Minibinder design review: response regulatory domain-containing protein

The target is a response regulatory domain-containing protein from Actinomycetota.

Target sequence: MRILLVADHPGDARVVENALVSEGHTVTTCNDRHGGPCRGIADLDECPLESAVDVAVIARSVNDRRGIGEMGAVCAARHRVGVVEIDPAEPGSRSIYDLTDEADQQIFQEYVNAVTEMLQPVLGDDPFEVSVTRRERDVQVWVKLGFSCSPIVVSSVADRARAGVRHYDRFAQVIDVSVVQPASC

Starting binder sequence: MSLYDVRKFLEEPDNRIALAAMPVAQKLSKKGVEVDFFYIMHMYLTYKQFGYSDEEIARKILKRFLPNYSEEEIEKMTKEVVEEIKEFKSLN

Computed backbone of the complex, before any changes:
């Protein structure tokens, strides 16, 4: 996986990075210089989150406070990249794949919640289901209506679903909405 | 934790100081720049940790987001923003 690693302590970062690299993952950091600002701030180059990142990992011991080194995790959360915590004392205690899947499930539910909130006023008590998938910055939305309606209503549903995604994820590039209706007999 | 809790991040006193970046974000907004306040807060907090003064930080941020403004215009805005930062800090 392509992992963004954030930490307040260089020793914690080193321990977790070594564990992740030994498992075959690609690890990047926001602060390639110890104690330095984010590369997107200091060097005005490419922010790591402008590239594909599968998960952000916080290397933090159980009782440590959240310092400025975790600002990269705030950035990851705002890009709707999953954020997971690894204790440097037990870096292999949980599968990074399992942690990432759990984080992604919560993010996908947040997309669903945002779309549902935008659709509720228009659809009222009429039944519908929302599902969302994402590949990098491309978001696919499926709205399954439990009823048939006019093309005008379908277009309105698609527009509102897209707005819901945009409200939750300002960094989404492509938002593709498919509205599915039951067949008329 | 699947989603990072930004509120817990800001509960730390050393991190909450970055809210003093609000006057910079407001100046940019008045100039029609749409910026994420947390990004401006991140820049402020990072530069503050490296020992830059509020004036130096304000100048750096304004220059980055207002590249078409002259040095004289940037300096004027920097001075205004620094006074607003001082007022913001005095209210705590």

Nothing here is measured; the structures and the effects on binding are all computational predictions.

Candidate 1. Substituting S to L at position 2 of the binder leaves computed binding about the same. The serine, in the N-terminal loop, lies against target A103 and Q106 and hydrogen bonds to Q106. Leucine has no hydroxyl for that bond and finds no lasting contact of its own, which suggests that the serine's contacts contribute little. The starting design remains the current lead.

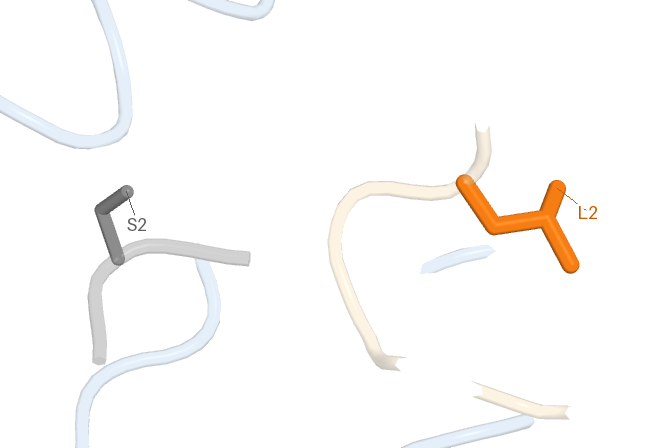
S to L at position 2, with the old binder laid onto the new pose, the old side chain gray and the new one orange; target residues, blue in the close-ups, are too distant to be drawn here. Here and below, any dashes link polar atoms that lie close in one sampled model; the discussion ignores those that don't recur across predictions.

Candidate 2. With F to Y at position 38, computed binding holds steady. The phenylalanine, in the binder's third helix, rests against target R78. Tyrosine keeps that contact and also reaches target V74, but neither the wider contact nor the added hydroxyl brings a predicted benefit. The substitution is not kept.

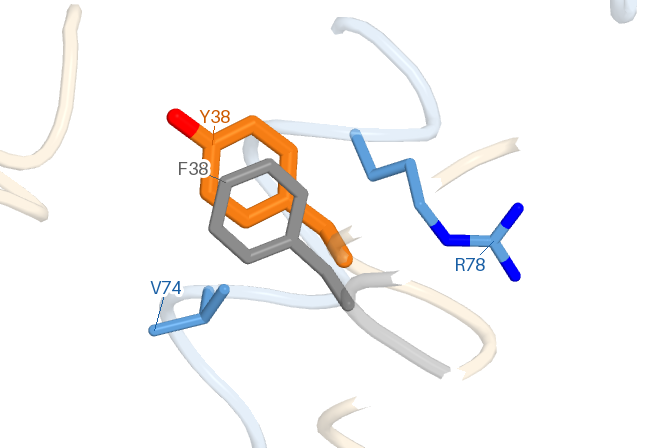
F to Y at position 38, with target V74 and R78.

Candidate 3. S to M at position 2 makes no real difference to computed binding. The flexible methionine lies along target E102 and A103, giving up the serine's contact and hydrogen bond with target Q106. That bond again appears dispensable, and the current lead stays as it is.

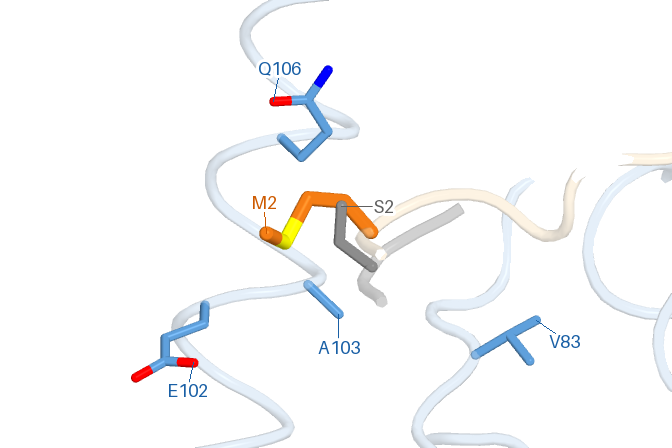
S to M at position 2, with target V83, E102, A103 and Q106.

Candidate 4. On substituting F to M at position 9, computed binding goes down. In the binder's first helix, the phenylalanine sits among target R66, E70, M71 and V74. The methionine variant cannot be placed reliably on the target, so its contacts are unknown. A broad, rigid ring probably fills this site in a way that a slender hydrophobic chain cannot. F9 is retained.

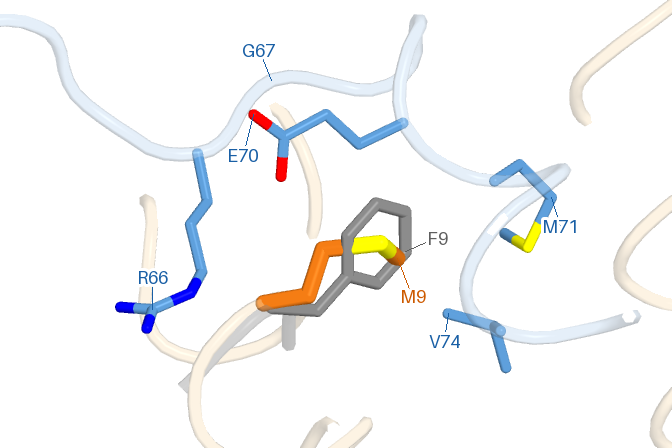
F to M at position 9, with target R66, G67, E70, M71 and V74.

Candidate 5. L to Y at position 45 sends computed binding down. The leucine, in the third helix, makes a hydrophobic contact with target I68. With tyrosine, the modelled complex is too uncertain for contacts to be read. The larger ring and its polar tip may fit poorly where a compact aliphatic side chain sits comfortably. The current lead keeps L45.

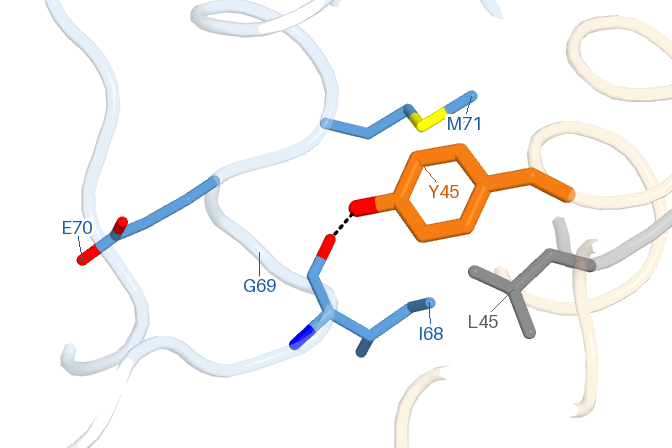
L to Y at position 45, with target I68, G69, E70 and M71.

Candidate 6. After K to R at position 8, computed binding is essentially unchanged. The lysine, in the first helix, lies against target R66, and arginine likewise puts a positive charge near it. Elsewhere, binder D14 gains a salt bridge with target R65, and binder F38 meets target M71 and C75. These gains may offset some repulsion, but the candidate is not adopted.

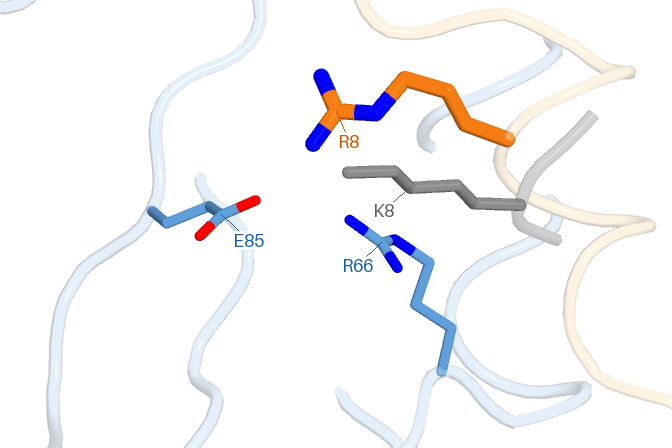
K to R at position 8, with target R66 and E85.

Candidate 7. K to E at position 8 leaves computed binding level. Reversing the charge turns the contact with target R66 into a salt bridge, and binder F38 reaches target M71 and C75. However, binder Y4, V6 and M41 lose their contacts with target V83, V74 and M71, respectively. Better charge pairing may be cancelled by poorer hydrophobic packing, and K8 stays.

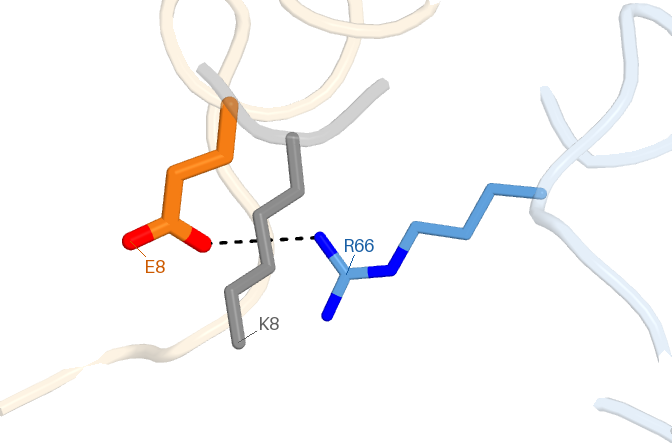
K to E at position 8, with target R66.

Candidate 8. With H to Y at position 42, computed binding stays about where it was. The histidine, in the third helix, touches target C38, I41, M71 and C75, and tyrosine keeps all but C38. Other contacts shift both ways: binder F9, E12 and F38 gain interactions, while binder V6 and M41 lose theirs. The site seems to accept a larger ring without favoring it, so H42 remains.

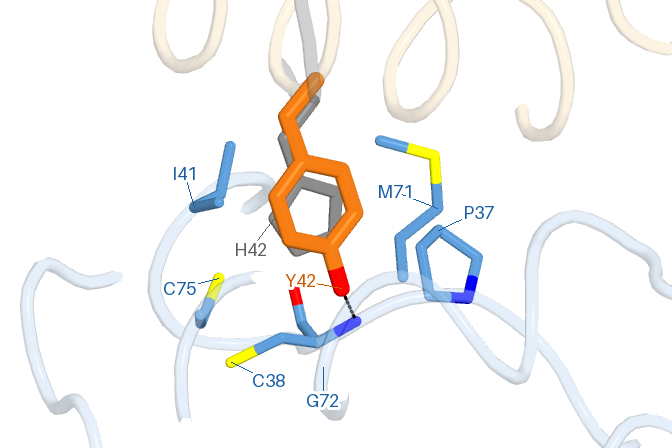
H to Y at position 42, with target C38, I41, M71 and C75 among the residues shown.

Candidate 9. Q to V at position 49 has little effect on computed binding. The glutamine, in the third helix, rests on target I68, whereas the shorter valine only grazes target G35 and I68. Binder E12 also loses its salt bridge with target R65. Neither interaction looks essential here, and the current lead is unchanged.

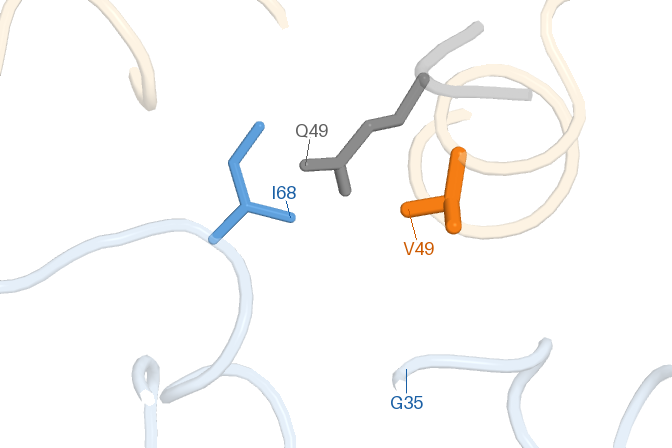
Q to V at position 49, with target G35 and I68.

Candidate 10. Substituting S to R at position 2 moves computed binding neither up nor down appreciably. The residue leaves target A103 and Q106 for target E85, forming a salt bridge and a hydrogen bond between backbones, and binder M1 settles against target V84, I86 and I96. But the arginine also approaches the positive charges of target R60 and R66, while binder Y4 loses packing with target V74 and binder E12 with target R65. Gains and costs plausibly balance, and S2 stays.

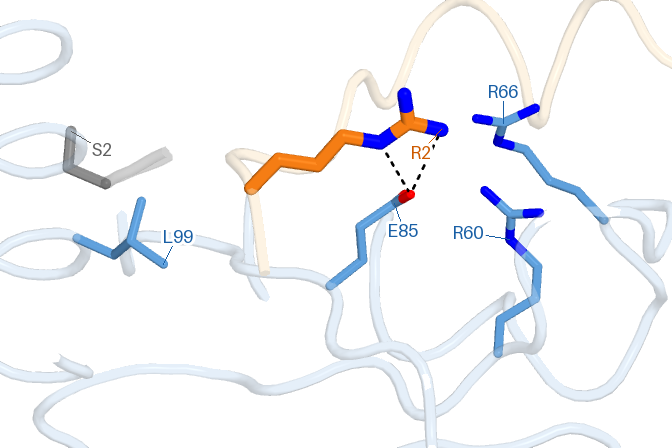
S to R at position 2, with the old binder laid onto the new pose and target R60, R66, E85 and L99 shown.

Candidate 11. For Q to S at position 49, computed binding is much the same. Serine gives up the glutamine's contact with target I68 and makes no persistent replacement. Together with the valine result, this suggests that the position carries little of the interface. The substitution is set aside.

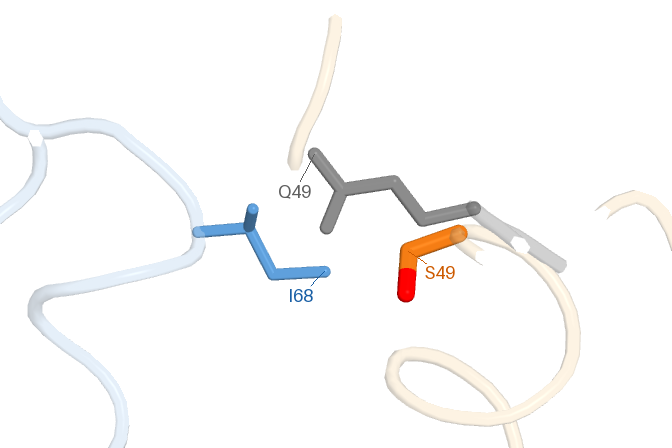
Q to S at position 49, with target I68.

Candidate 12. With F to M at position 50, computed binding goes up. The phenylalanine, in the third helix, touches only target P37. Methionine keeps that loop contact and extends to A42 in a target helix. Its flexible nonpolar chain probably follows the surface between these small residues better than a rigid ring does. This candidate becomes the current lead, and M50 is carried forward.

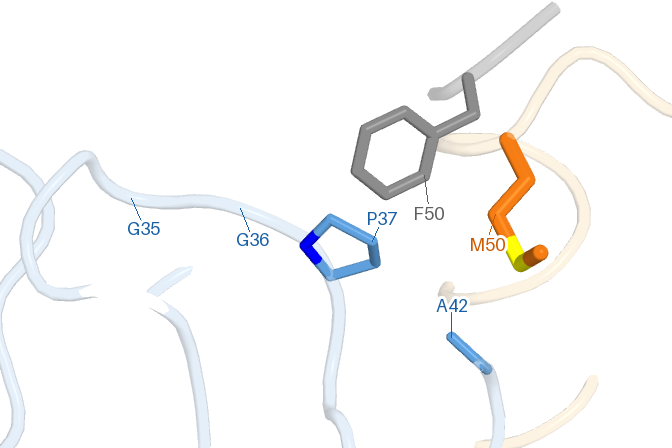
F to M at position 50, with target G35, G36, P37 and A42.

Candidate 13. E to D at position 12 leaves computed binding about even with the current lead. The glutamate, in a binder loop, lies against target R65 and R66. The shorter aspartate touches only R65 but forms a salt bridge with it, while binder F9 and M41 lose contact with target E70 and M71, respectively. Either acid appears to suit this basic loop, and E12 is kept.

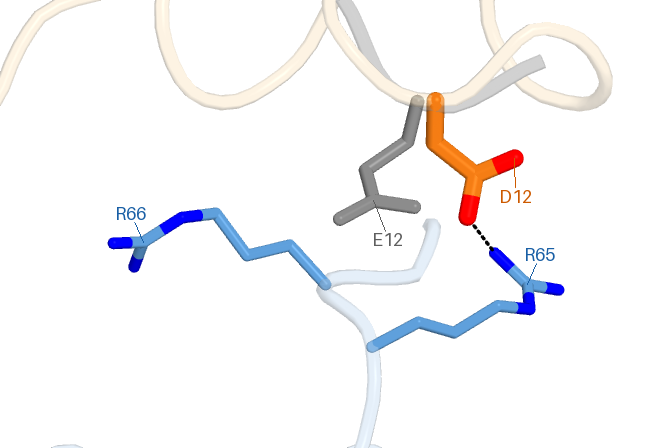
E to D at position 12, with target R65 and R66.

Candidate 14. After D to V at position 36, computed binding shows no clear change. The aspartate, in a binder loop, forms salt bridges with target R78 and R170, which the uncharged valine merely brushes. Contacts elsewhere are both gained and lost, including a new hydrogen bond from binder E12 to the backbone of target R66. The bridges may be worth little once the cost of stripping water from the charges is paid. D36 stays.

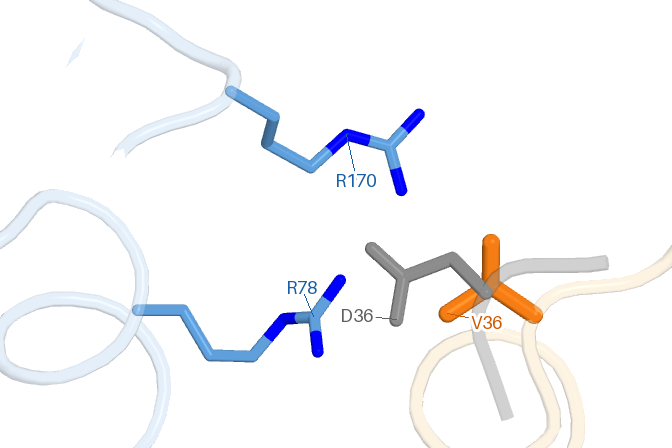
D to V at position 36, with target R78 and R170.

Candidate 15. M to Q at position 41 keeps computed binding roughly level. The methionine, in the third helix, touches target M71, while the similarly sized but polar glutamine holds no stable contact. This hydrophobic contact seems peripheral, as it also disappears in other candidates with unchanged outcomes. The current lead retains M41.

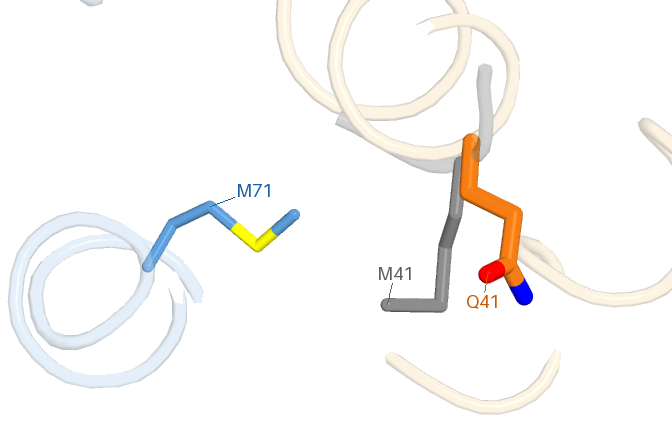
M to Q at position 41, with target M71.

Candidate 16. With F to I at position 38, computed binding is effectively flat. In the current lead, the phenylalanine contacts target V74 and R78. The branched isoleucine keeps both, and binder D36 gains packing against target R170. An aromatic ring appears unnecessary here, but the substitution is not carried forward.

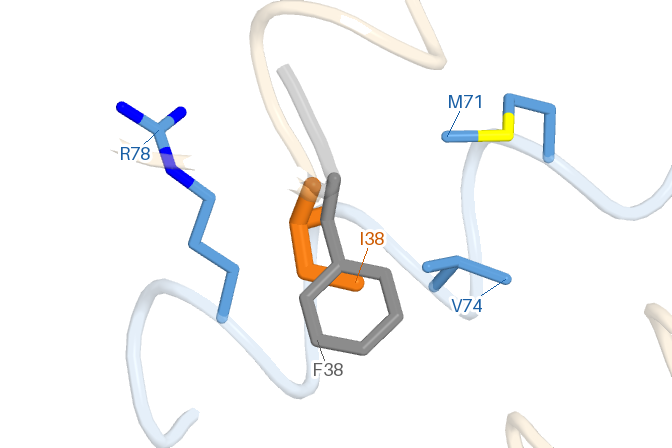
F to I at position 38, with target M71, V74 and R78.

Candidate 17. F to A at position 38 takes computed binding up. Alanine still touches target V74 but no longer reaches target R78. Binder L3 now meets target A77, binder F9 meets target G67, and binder D14 forms a salt bridge with target R65. In exchange, binder Y4, V6 and F9 lose contact with target V83, V74 and E70, respectively. Since tyrosine and isoleucine are both neutral here, removing bulk may let the binder seat better, although the contacts alone do not establish the cause. This candidate becomes the current lead.

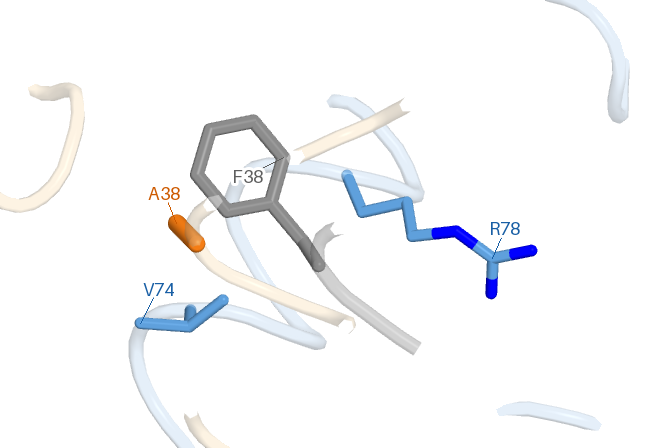
F to A at position 38, with target V74 and R78.

The best design overall is candidate 17, which combines F to M at position 50 with F to A at position 38. Its computed binding is far above that of the starting design, and its interface is predicted with confidence.

Final binder sequence: MSLYDVRKFLEEPDNRIALAAMPVAQKLSKKGVEVDFAYIMHMYLTYKQMGYSDEEIARKILKRFLPNYSEEEIEKMTKEVVEEIKEFKSLN

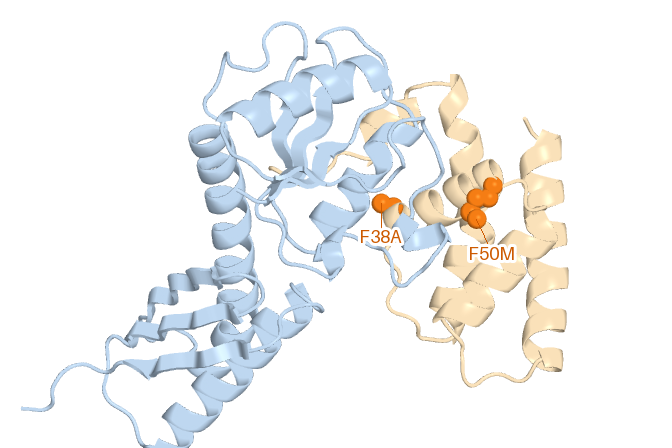
The whole final complex, with the target pale blue, the binder pale orange and the substituted binder side chains A38 and M50 as orange spheres.

The predictions favor a binder that covers the target's nonpolar surface around I68, M71 and V74 and continues onto P37, I41 and A42. On the binder, they favor an aromatic ring at position 9, a compact aliphatic side chain such as leucine at 45, a small one at 38 and a flexible hydrophobic one at 50. Histidine and tyrosine serve about equally at 42. Binder Y4 contacts target I58, A73 and V74 and hydrogen bonds to target E70, while binder M43, T46 and Y47 gather around target I41. These positions are untested, so their importance is inferred from the modelled structure alone.

Acidic residues at binder positions 12 and 14 complement target R65, but substitutions that directly add or remove salt bridges leave computed binding about the same. Binder positions 2, 8, 12, 36, 41 and 49 tolerate the substitutions tried without gaining from them. The predictions argue against methionine at 9 and tyrosine at 45, and against keeping a bulky side chain at 38 or phenylalanine at 50.